Target, the NinB protein of an unclassified Caudoviricetes phage (possibly one domain of it): MLVSKARWMMDGEGTWLCFRADSPRAAQEVIGEMEEGKRYELTLKQQRKKRSLDSNAYAWTLMDKLAERMGLPKEEIYRGYVRNIGGNCQTVCVKAEAAETLRRIWQGKGLGWVSDTLPSKLPGCENLVLYYGSSEYDTRQMSRLIDMIVQDCKACGIPTATPEEIARMMDRWGA

Starting binder, a nanobody (VHH) of 113 residues: QVQLQESGGGLVQPGGSLRLSCAASGTAIMFTDMGWYRQAPGKERELVASISYGYKTNYAESVEGRFTISRDNVKNTLYLQMNSLKPEDTAMYYCRDDRTGSWGQGTQVTVSS

Predicted structure:
């Protein structure tokens, strides 16, 4: 069920948490499935739009063409762009003997799941910077990725979509 | 190993032009911050121009409008186009990968009448 606002109130029966539902039918279905005398666990998750496959697929297509044009391994191109998005990573401190295993697990998620190892101030530890795959990007991150790739493609003569086509791809990309 | 090799220096008259090149190997310069530095005899090495991986450029005030930094990602080469050269521009010019701190060997530019 989708909801958009919340209020609370109290009455003679107790405290209520109320949500604005987008559909009366969906609200009635949820209430109708509740049994008298049973307790329920409420889970609230922020809704995210499903990403447009066009913009993500376009980014990967261009990165592949760049790798061919530059004569560089695909991983080197992907790693270069991924490192420069901002806000698309997390850093974890791990024991040095565990770092290789964590890196393998992370990178096993797909080609865009990149990791870097940095020295740690803690003895026997390493810092891993774990970059999320582009499928997890918000609109700002995807826009920045596309902009950087398109600029580089233009600089080396790889054809790119028009600004209007790119704008349409980005309009369909969820936040 | 990152290796940087400068070329294109020489002797030129005031008001002349030169184009410096820095051929890079062992790194893809398209994703690195690159810079041109210079050092005149008896002076400290100073930043002349820089270019970030996102093509953002920065210039020393003394060269702004006269020098242009650029790079060719396919040739993996950094350039410095120097126009309207002055005797004050006489120095050894160095290419640097600002992220790793690697330096080239330098190329001499001499501006004299």
């Amino acid at each position: 069920m989708l909801v958009s606002k919340a209020r609370w109130m109290m009455d003679g029966e107790g405290t209520w948490l109320c949500f604005r539902a987008d559909s009366p039918r969906a609200a009635q279905e949820v209430i109708g499935e509740m049994e008298e005398g049973k307790r329920y666990e409420l889970t609230l998750k922020q809704q995210r739009k499903k990403r447009s496959l066009d913009s993500n697929a376009y980014a990967w297509t261009l990165m592949d063409k760049l790798a061919e044009r530059m004569g560089l391994p695909k991983e080197e191109i992907y790693r270069g762009y991924v490192r420069n998005i901002g806000g698309n990573c997390q850093t974890v401190c791990v024991k040095a003997e565990a770092a290789e295993t964590l890196r393998r697990i992370w990178q096993g998620k797909g080609l865009g799941w990149v990791s870097d190892t940095l020295p740690s101030k803690l003895p026997g530890c390493e810092n891993l910077v774990l970059y999320y795959g582009s499928s997890e990007y918000d609109t700002r991150q995807m826009s920045r990725l596309i902009d950087m790739i398109v600029q580089d493609c233009k600089a080396c003569g790889i054809p790119t979509a028009t600004p209007e086509e790119i704008a349409r791809m980005m309009d369909r990309w969820g936040a | 190993q990152v290796q940087l090799q400068e070329s294109g220096g020489g002797l030129v008259q005031p008001g002349g032009s030169l184009r410096l090149s820095c051929a890079a190997s062992g790194t893809a310069i398209m994703f690195t911050d690159m810079g041109w530095y210079r050092q005149a005899p008896g002076k400290e090495r100073e930043l002349v121009a820089s270019i970030s991986y996102g093509y953002k450029t920065n210039y020393a005030e003394s060269v702004e409008g006269r020098f242009t930094i650029s790079r060719d990602n396919v040739k993996n080469t950094l350039y410095l186009q120097m126009n309207s050269l002055k005797p004050e521009d006489t120095a050894m010019y160095y290419c640097r990968d600002d992220r790793t701190g690697s330096w080239g060997q330098g190329t001499q530019v001499t501006v004299s009448s």

The site is almost entirely helical, with one face running through target Met70, Ile77, Gly80, Tyr81 and Asn84 and another from Arg144 to Cys156. Target Leu72 contributes from a loop. Numbering is sequential along each chain and follows no antibody scheme.

In the binder's CDR1, Met30 rests against target Met70 and Asp152, and Phe31 against Ile77, Gly80 and Tyr81. In CDR2, Tyr53 meets target Asn84 and Met148, while Tyr55 lies along Gln151 and hydrogen-bonds to Asp152. Framework residues Asn73 and Val74 both touch target Met70, and Val74 also reaches Cys156.

Every structure and binding effect here is computed, and none is measured. All mutations are in the binder, and each mutant is built on and compared with the working design, meaning the best so far.

## Mutant 1: Phe31Tyr

Phe31 lays its ring against target Ile77, Gly80 and Tyr81, and the mutation adds a hydroxyl to that ring. Summary for Phe31Tyr: a predicted setback.

The mutant has no reliable modelled pose, so its contacts are unknown. Glycine lacks a side chain and can leave a shallow hollow on a helix where a ring fits closely. A hydroxyl may crowd that hollow or be buried without a partner. Phe31 stays.

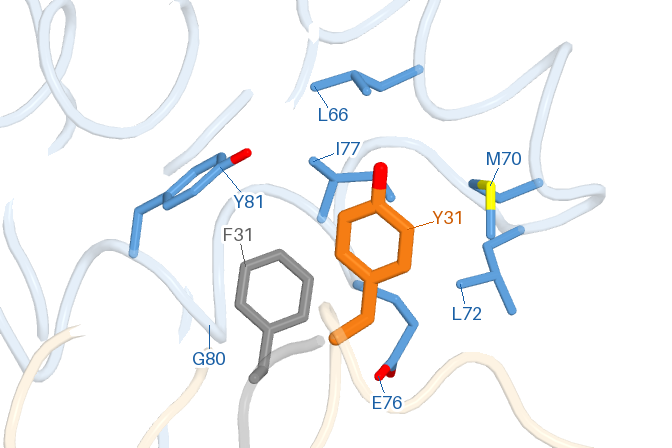
Phe31Tyr near target Ile77, Gly80 and Tyr81, with the old side chain in gray, the new one in orange and target residues in blue. The close-ups each come from a single predicted structure, whose polar contacts are dashed; only those that persist from model to model count as bonds in the text.

## Mutant 2: Phe31Met

The same ring, on target Ile77, Gly80 and Tyr81, gives way to a flexible, sulfur-containing chain. With Phe31Met in place, the binder is expected to hold the target more loosely.

Again no dependable pose emerges. Methionine is hydrophobic, but it lacks a broad flat face and loses more freedom on binding. Together, these mutants suggest that the patch selects for shape as well as nonpolar character. The working design is unchanged.

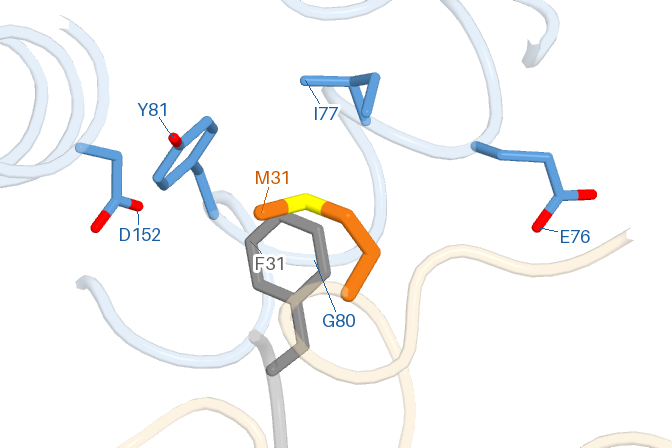
Phe31Met beside target Ile77, Gly80 and Tyr81.

## Mutant 3: Ala28Val/Phe31Leu/Tyr55Phe

Ala28 only grazes target Leu72, Phe31 covers the patch around Gly80, and Tyr55 contacts Gln151 and hydrogen-bonds to Asp152. For this triple mutant, computed affinity decreases relative to the working design.

The binder cannot be placed with confidence. Leu31 gives up the aromatic ring and Phe55 has no hydroxyl to offer Asp152. Either could matter, as could Val28, and none is carried forward.

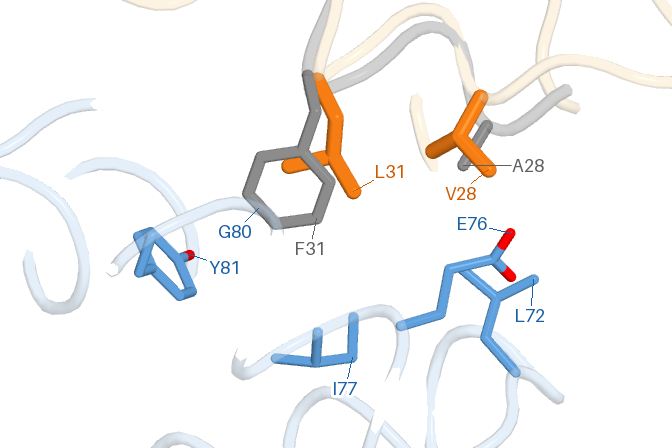
Phe31Leu and Ala28Val laid onto the earlier design's pose, with target Leu72, Ile77, Gly80 and Tyr81.

## Mutant 4: Tyr53Phe/Gly54Ala/Tyr55Phe

Tyr53 sits against target Asn84 and Met148, Gly54 brushes Gln151, and Tyr55 bonds to Asp152. Predicted binding by this mutant trails that of the working design.

No trustworthy pose is available. The mutations strip both hydroxyls and add a methyl group, making CDR2 less polar where it faces amides and a carboxylate. That mismatch is a plausible cause, though the individual effects cannot be separated. The mutant is dropped.

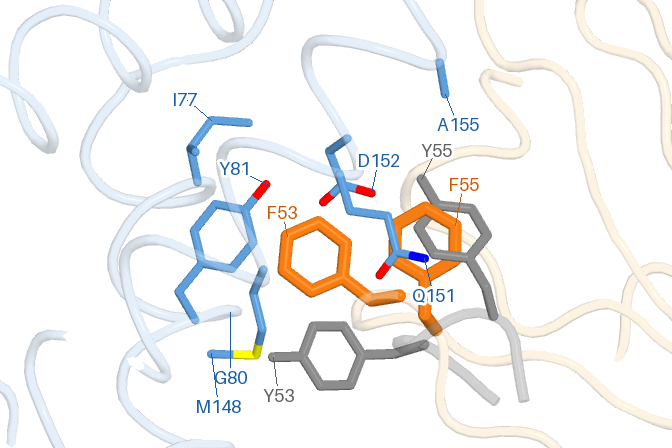
Tyr53Phe and Tyr55Phe near target Tyr81, Met148, Gln151 and Asp152.

## Mutant 5: Met30Ile

Met30 lies against target Met70 and Asp152, and its replacement is shorter and branched. Summary for Met30Ile: a large predicted improvement.

Ile30 keeps the same partners. Nearby, binder Ala28 now settles against target Leu72, while Val74 loses touch with Met70. The stiffer isoleucine may fill the space at a lower cost in flexibility and seat CDR1 better, although such modest contact changes do not fully explain so large a gain. This mutant becomes the working design.

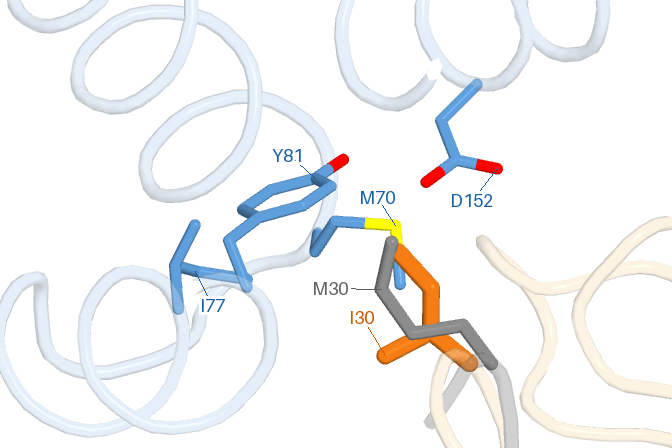
Met30Ile among target Met70, Ile77, Tyr81 and Asp152.

## Mutant 6: Ile30Tyr/Tyr53Val

Ile30 contacts target Met70 and Asp152. Tyr53 lies on Asn84 and Met148 and, in the present working design, also hydrogen-bonds to Asp152. Once Ile30Tyr/Tyr53Val is introduced, the binder is predicted to bind far more loosely.

The model yields no convincing placement. Tyrosine may be too large for the space at 30, while valine at 53 is short and has no polar group for Asp152. Neither mutation is kept.

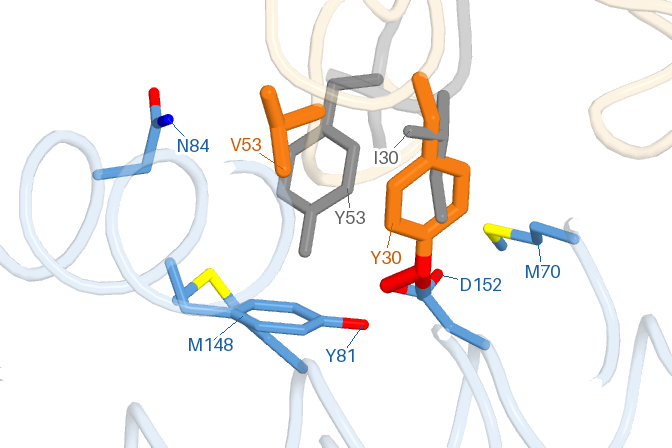
Ile30Tyr and Tyr53Val near target Met70, Asn84, Met148 and Asp152.

## Mutant 7: Ile30Ala/Tyr53Gly/Tyr55His

Ile30 rests on target Met70 and Asp152, Tyr53 on Asn84 and Met148, and Tyr55 now on Gln151 and Ala155. Both tyrosines hydrogen-bond to Asp152. With these three mutations, modelled affinity falls sharply relative to the working design.

The pose is too uncertain to read. All three side chains around target Asp152 shrink at once, which probably removes much of the buried surface. Histidine can form hydrogen bonds, but its reach is shorter than tyrosine's. The working design stands.

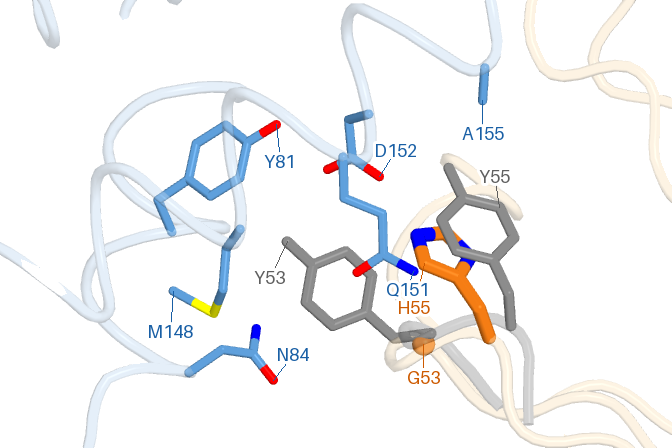
Tyr55His and Tyr53Gly laid onto the earlier design's pose, with target Asn84, Met148, Gln151 and Asp152.

## Mutant 8: Ala28Gly/Tyr53Phe/Tyr55Ala

Ala28 touches target Leu72, while Tyr53 and Tyr55 cover Met148 and Ala155 respectively and both bond to Asp152. Computed binding by this mutant trails the working design by a wide margin.

It has no reliable pose. Neither new CDR2 side chain can donate a hydrogen bond, and Gly28 has no methyl for Leu72. As in mutant 4, losing both hydroxyls accompanies a decline, which suggests that target Asp152 needs polar partners. These mutations are discarded.

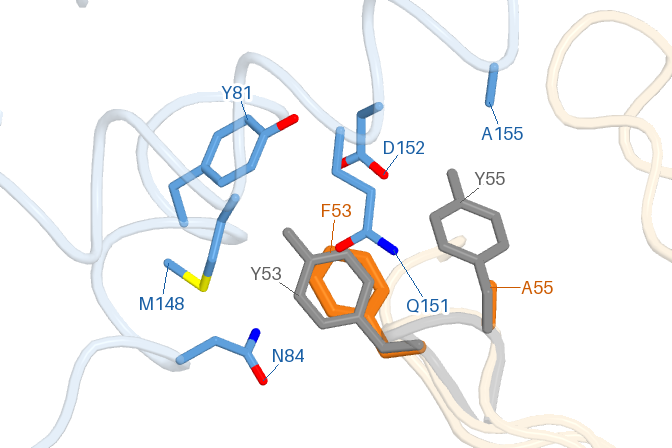
Tyr53Phe and Tyr55Ala laid onto the earlier design's pose, with target Met148, Gln151, Asp152 and Ala155.

## Mutant 9: Phe31Leu/Gly54Leu

Phe31 covers target Ile77, Gly80 and Tyr81, and the backbone of Gly54 now hydrogen-bonds to Gln151. Summary for Phe31Leu/Gly54Leu: a large predicted setback.

No firm placement is found. Loss of the ring at 31 is a reasonable suspect, given mutant 2, but Leu54 may also disturb the loop. Both are set aside.

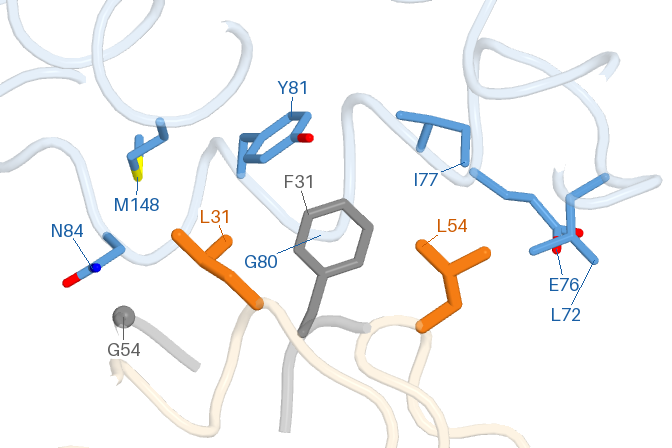
Phe31Leu and Gly54Leu near target Ile77, Gly80, Tyr81 and Met148.

## Mutant 10: Phe31Val/Gly54Tyr

The same positions change, Phe31 on the target's Gly80 patch and Gly54 with its backbone bond to Gln151. Carrying Phe31Val/Gly54Tyr, the binder is expected to grip the target much more loosely.

The pose is again unresolved. Valine is probably too small to cover what phenylalanine does, and this mutant cannot show what Tyr54 contributes alone. The working design still carries only Met30Ile.

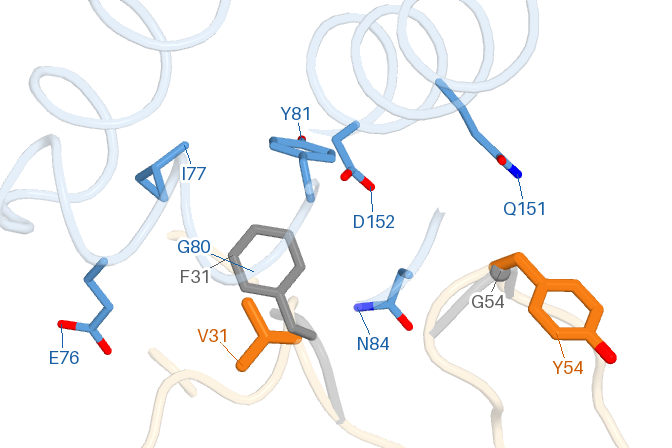
Phe31Val and Gly54Tyr laid onto the earlier design's pose, with target Ile77, Gly80, Tyr81 and Gln151.

## Mutant 11: Ala28Gln/Tyr53Arg/Thr57Glu

Ala28 touches target Leu72, Tyr53 lies on Asn84 and Met148 and bonds to Asp152, and Thr57 has no lasting contact. For this combination, predicted affinity increases relative to the working design.

Gln28 stays against Leu72, and Glu57 remains clear of the target. Arg53 keeps the packing on Asn84 and Met148 and hydrogen-bonds to Asn84 in place of Asp152. Arginine can plausibly stand in for tyrosine because it also combines a nonpolar stem with a polar tip, although here it brings a positive charge close to target Arg144. No single mutation can take the credit, and all three enter the working design.

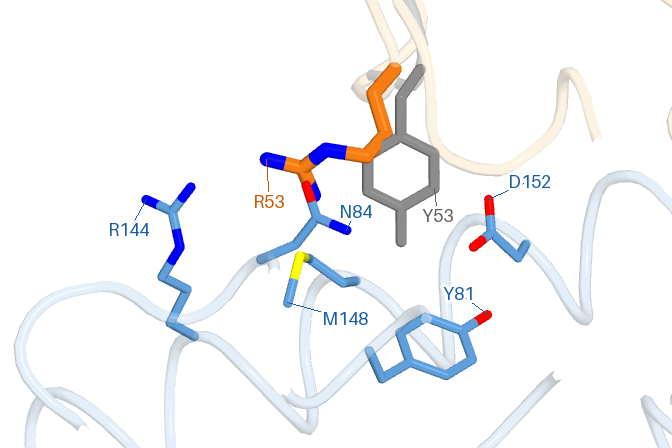
Tyr53Arg among target Asn84, Arg144, Met148 and Asp152.

## Mutant 12: Gln28Asp/Asn58Asp/Thr100Ser

Gln28 leans on target Leu72, whereas Asn58 in CDR2 and Thr100 in CDR3 make no persistent contact. Modelled binding by this mutant falls far short of the working design.

No dependable pose results. Asp28 would put a short, charged side chain beside a leucine and possibly near target Glu76, an unfavorable setting for a carboxylate. The other mutations could act indirectly through loop shape or overall charge. None is retained.

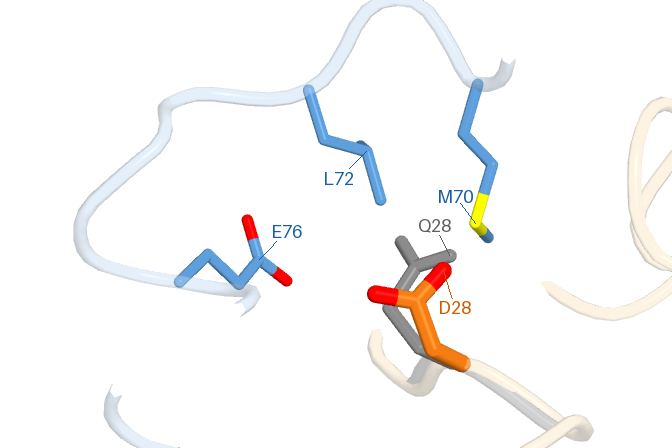
Gln28Asp laid onto the earlier design's pose, with target Met70, Leu72 and Glu76.

## Mutant 13: Ser52Thr/Gly54Asp

Ser52 has no stable contact with the target, and Gly54 at this stage only skims Gln151. Summary for Ser52Thr/Gly54Asp: a predicted improvement.

Asp54 forms a salt bridge with target Arg144, and its backbone hydrogen-bonds to Gln151. Thr52 makes no steady contact, and binder Arg53 lets go of Asn84. The new carboxylate probably helps by pairing with Arg144 and offsetting the repulsion from Arg53, though an indirect contribution from Thr52 remains possible. Both mutations join the working design.

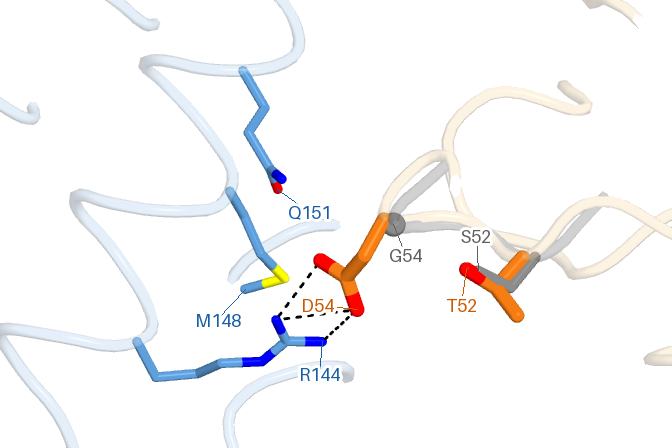
Gly54Asp and Ser52Thr near target Arg144, Met148 and Gln151.

## Mutant 14: Arg53Ala

Arg53 now lies on target Met148 and forms a salt bridge with Asp152, while remaining close to the like charge of Arg144. Once it is cut back to alanine, the binder is predicted to bind more loosely.

Ala53 makes only a glancing contact with Asp152. The repulsion is gone, but so are the packing and the salt bridge, which appear to be worth more. An unfavorable contact has to be weighed against everything else the residue does. Arg53 stays.

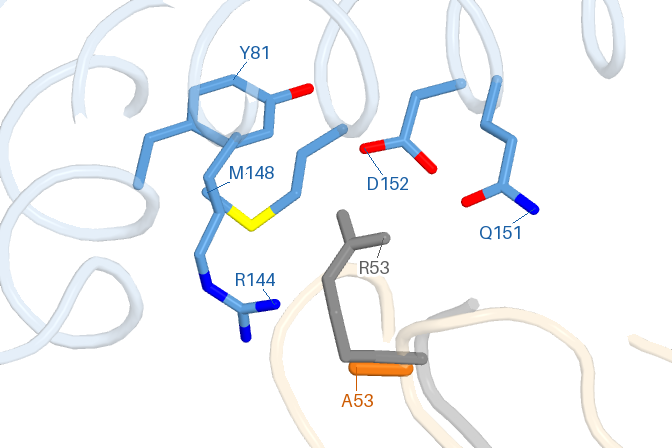
Arg53Ala near target Arg144, Met148 and Asp152.

## Mutant 15: Asp54Tyr

Asp54 pairs with target Arg144 and bonds to Gln151 through its backbone. With Asp54Tyr on the binder, computed affinity decreases relative to the working design.

Tyr54 keeps the backbone bond and rests against Met148, and binder Arg53 is no longer close to Arg144. The salt bridge, however, is lost. Since the ring is accommodated, the likely problem is the missing charge, for which the added packing does not compensate. Asp54 stays.

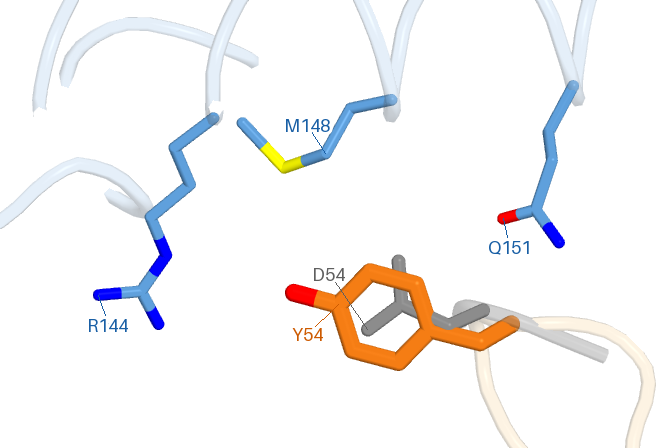
Asp54Tyr beside target Arg144, Met148 and Gln151.

## The resulting design and its site

The best design overall is mutant 13, which carries Ala28Gln/Met30Ile/Ser52Thr/Tyr53Arg/Gly54Asp/Thr57Glu. It is predicted to bind far better than the starting binder, and its interface is modelled with confidence.

Final sequence: QVQLQESGGGLVQPGGSLRLSCAASGTQIIFTDMGWYRQAPGKERELVASITRDYKENYAESVEGRFTISRDNVKNTLYLQMNSLKPEDTAMYYCRDDRTGSWGQGTQVTVSS

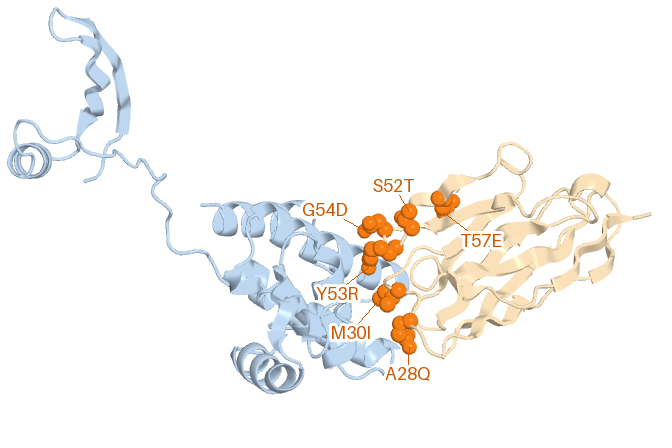
The whole final complex, with the target in pale blue, the binder in pale orange and side chains that differ from the start as orange spheres.

In CDR1, the predictions favor closely fitted nonpolar side chains. Isoleucine at 30, against target Met70 and Asp152, gives the one large gain traceable to a single mutation. Phenylalanine is preferred at 31, over target Ile77, Gly80 and Tyr81, where both tyrosine and methionine fare worse. Position 28 accepts alanine or glutamine against target Leu72, and framework Val74 adds packing on Cys156.

In CDR2, they favor polar groups matched to the target's charges. Position 53 suits a long side chain with a donor tip, such as arginine, which covers target Met148 and pairs with Asp152. Aspartate at 54 answers target Arg144 while its backbone bonds to Gln151. Tyrosine at 55 lies along target Gln151 and Ala155 and bonds to Asp152, though it is never mutated alone. Thr52 and Glu57 have no demonstrated role of their own.

The predictions argue against replacing Phe31, truncating Arg53, or trading the charge of Asp54 for bulk. On the weaker evidence of combined mutations, they also discourage a very large or very small residue at 30, an acid at 28, and any CDR2 that leaves target Asp152 without a hydrogen-bond donor.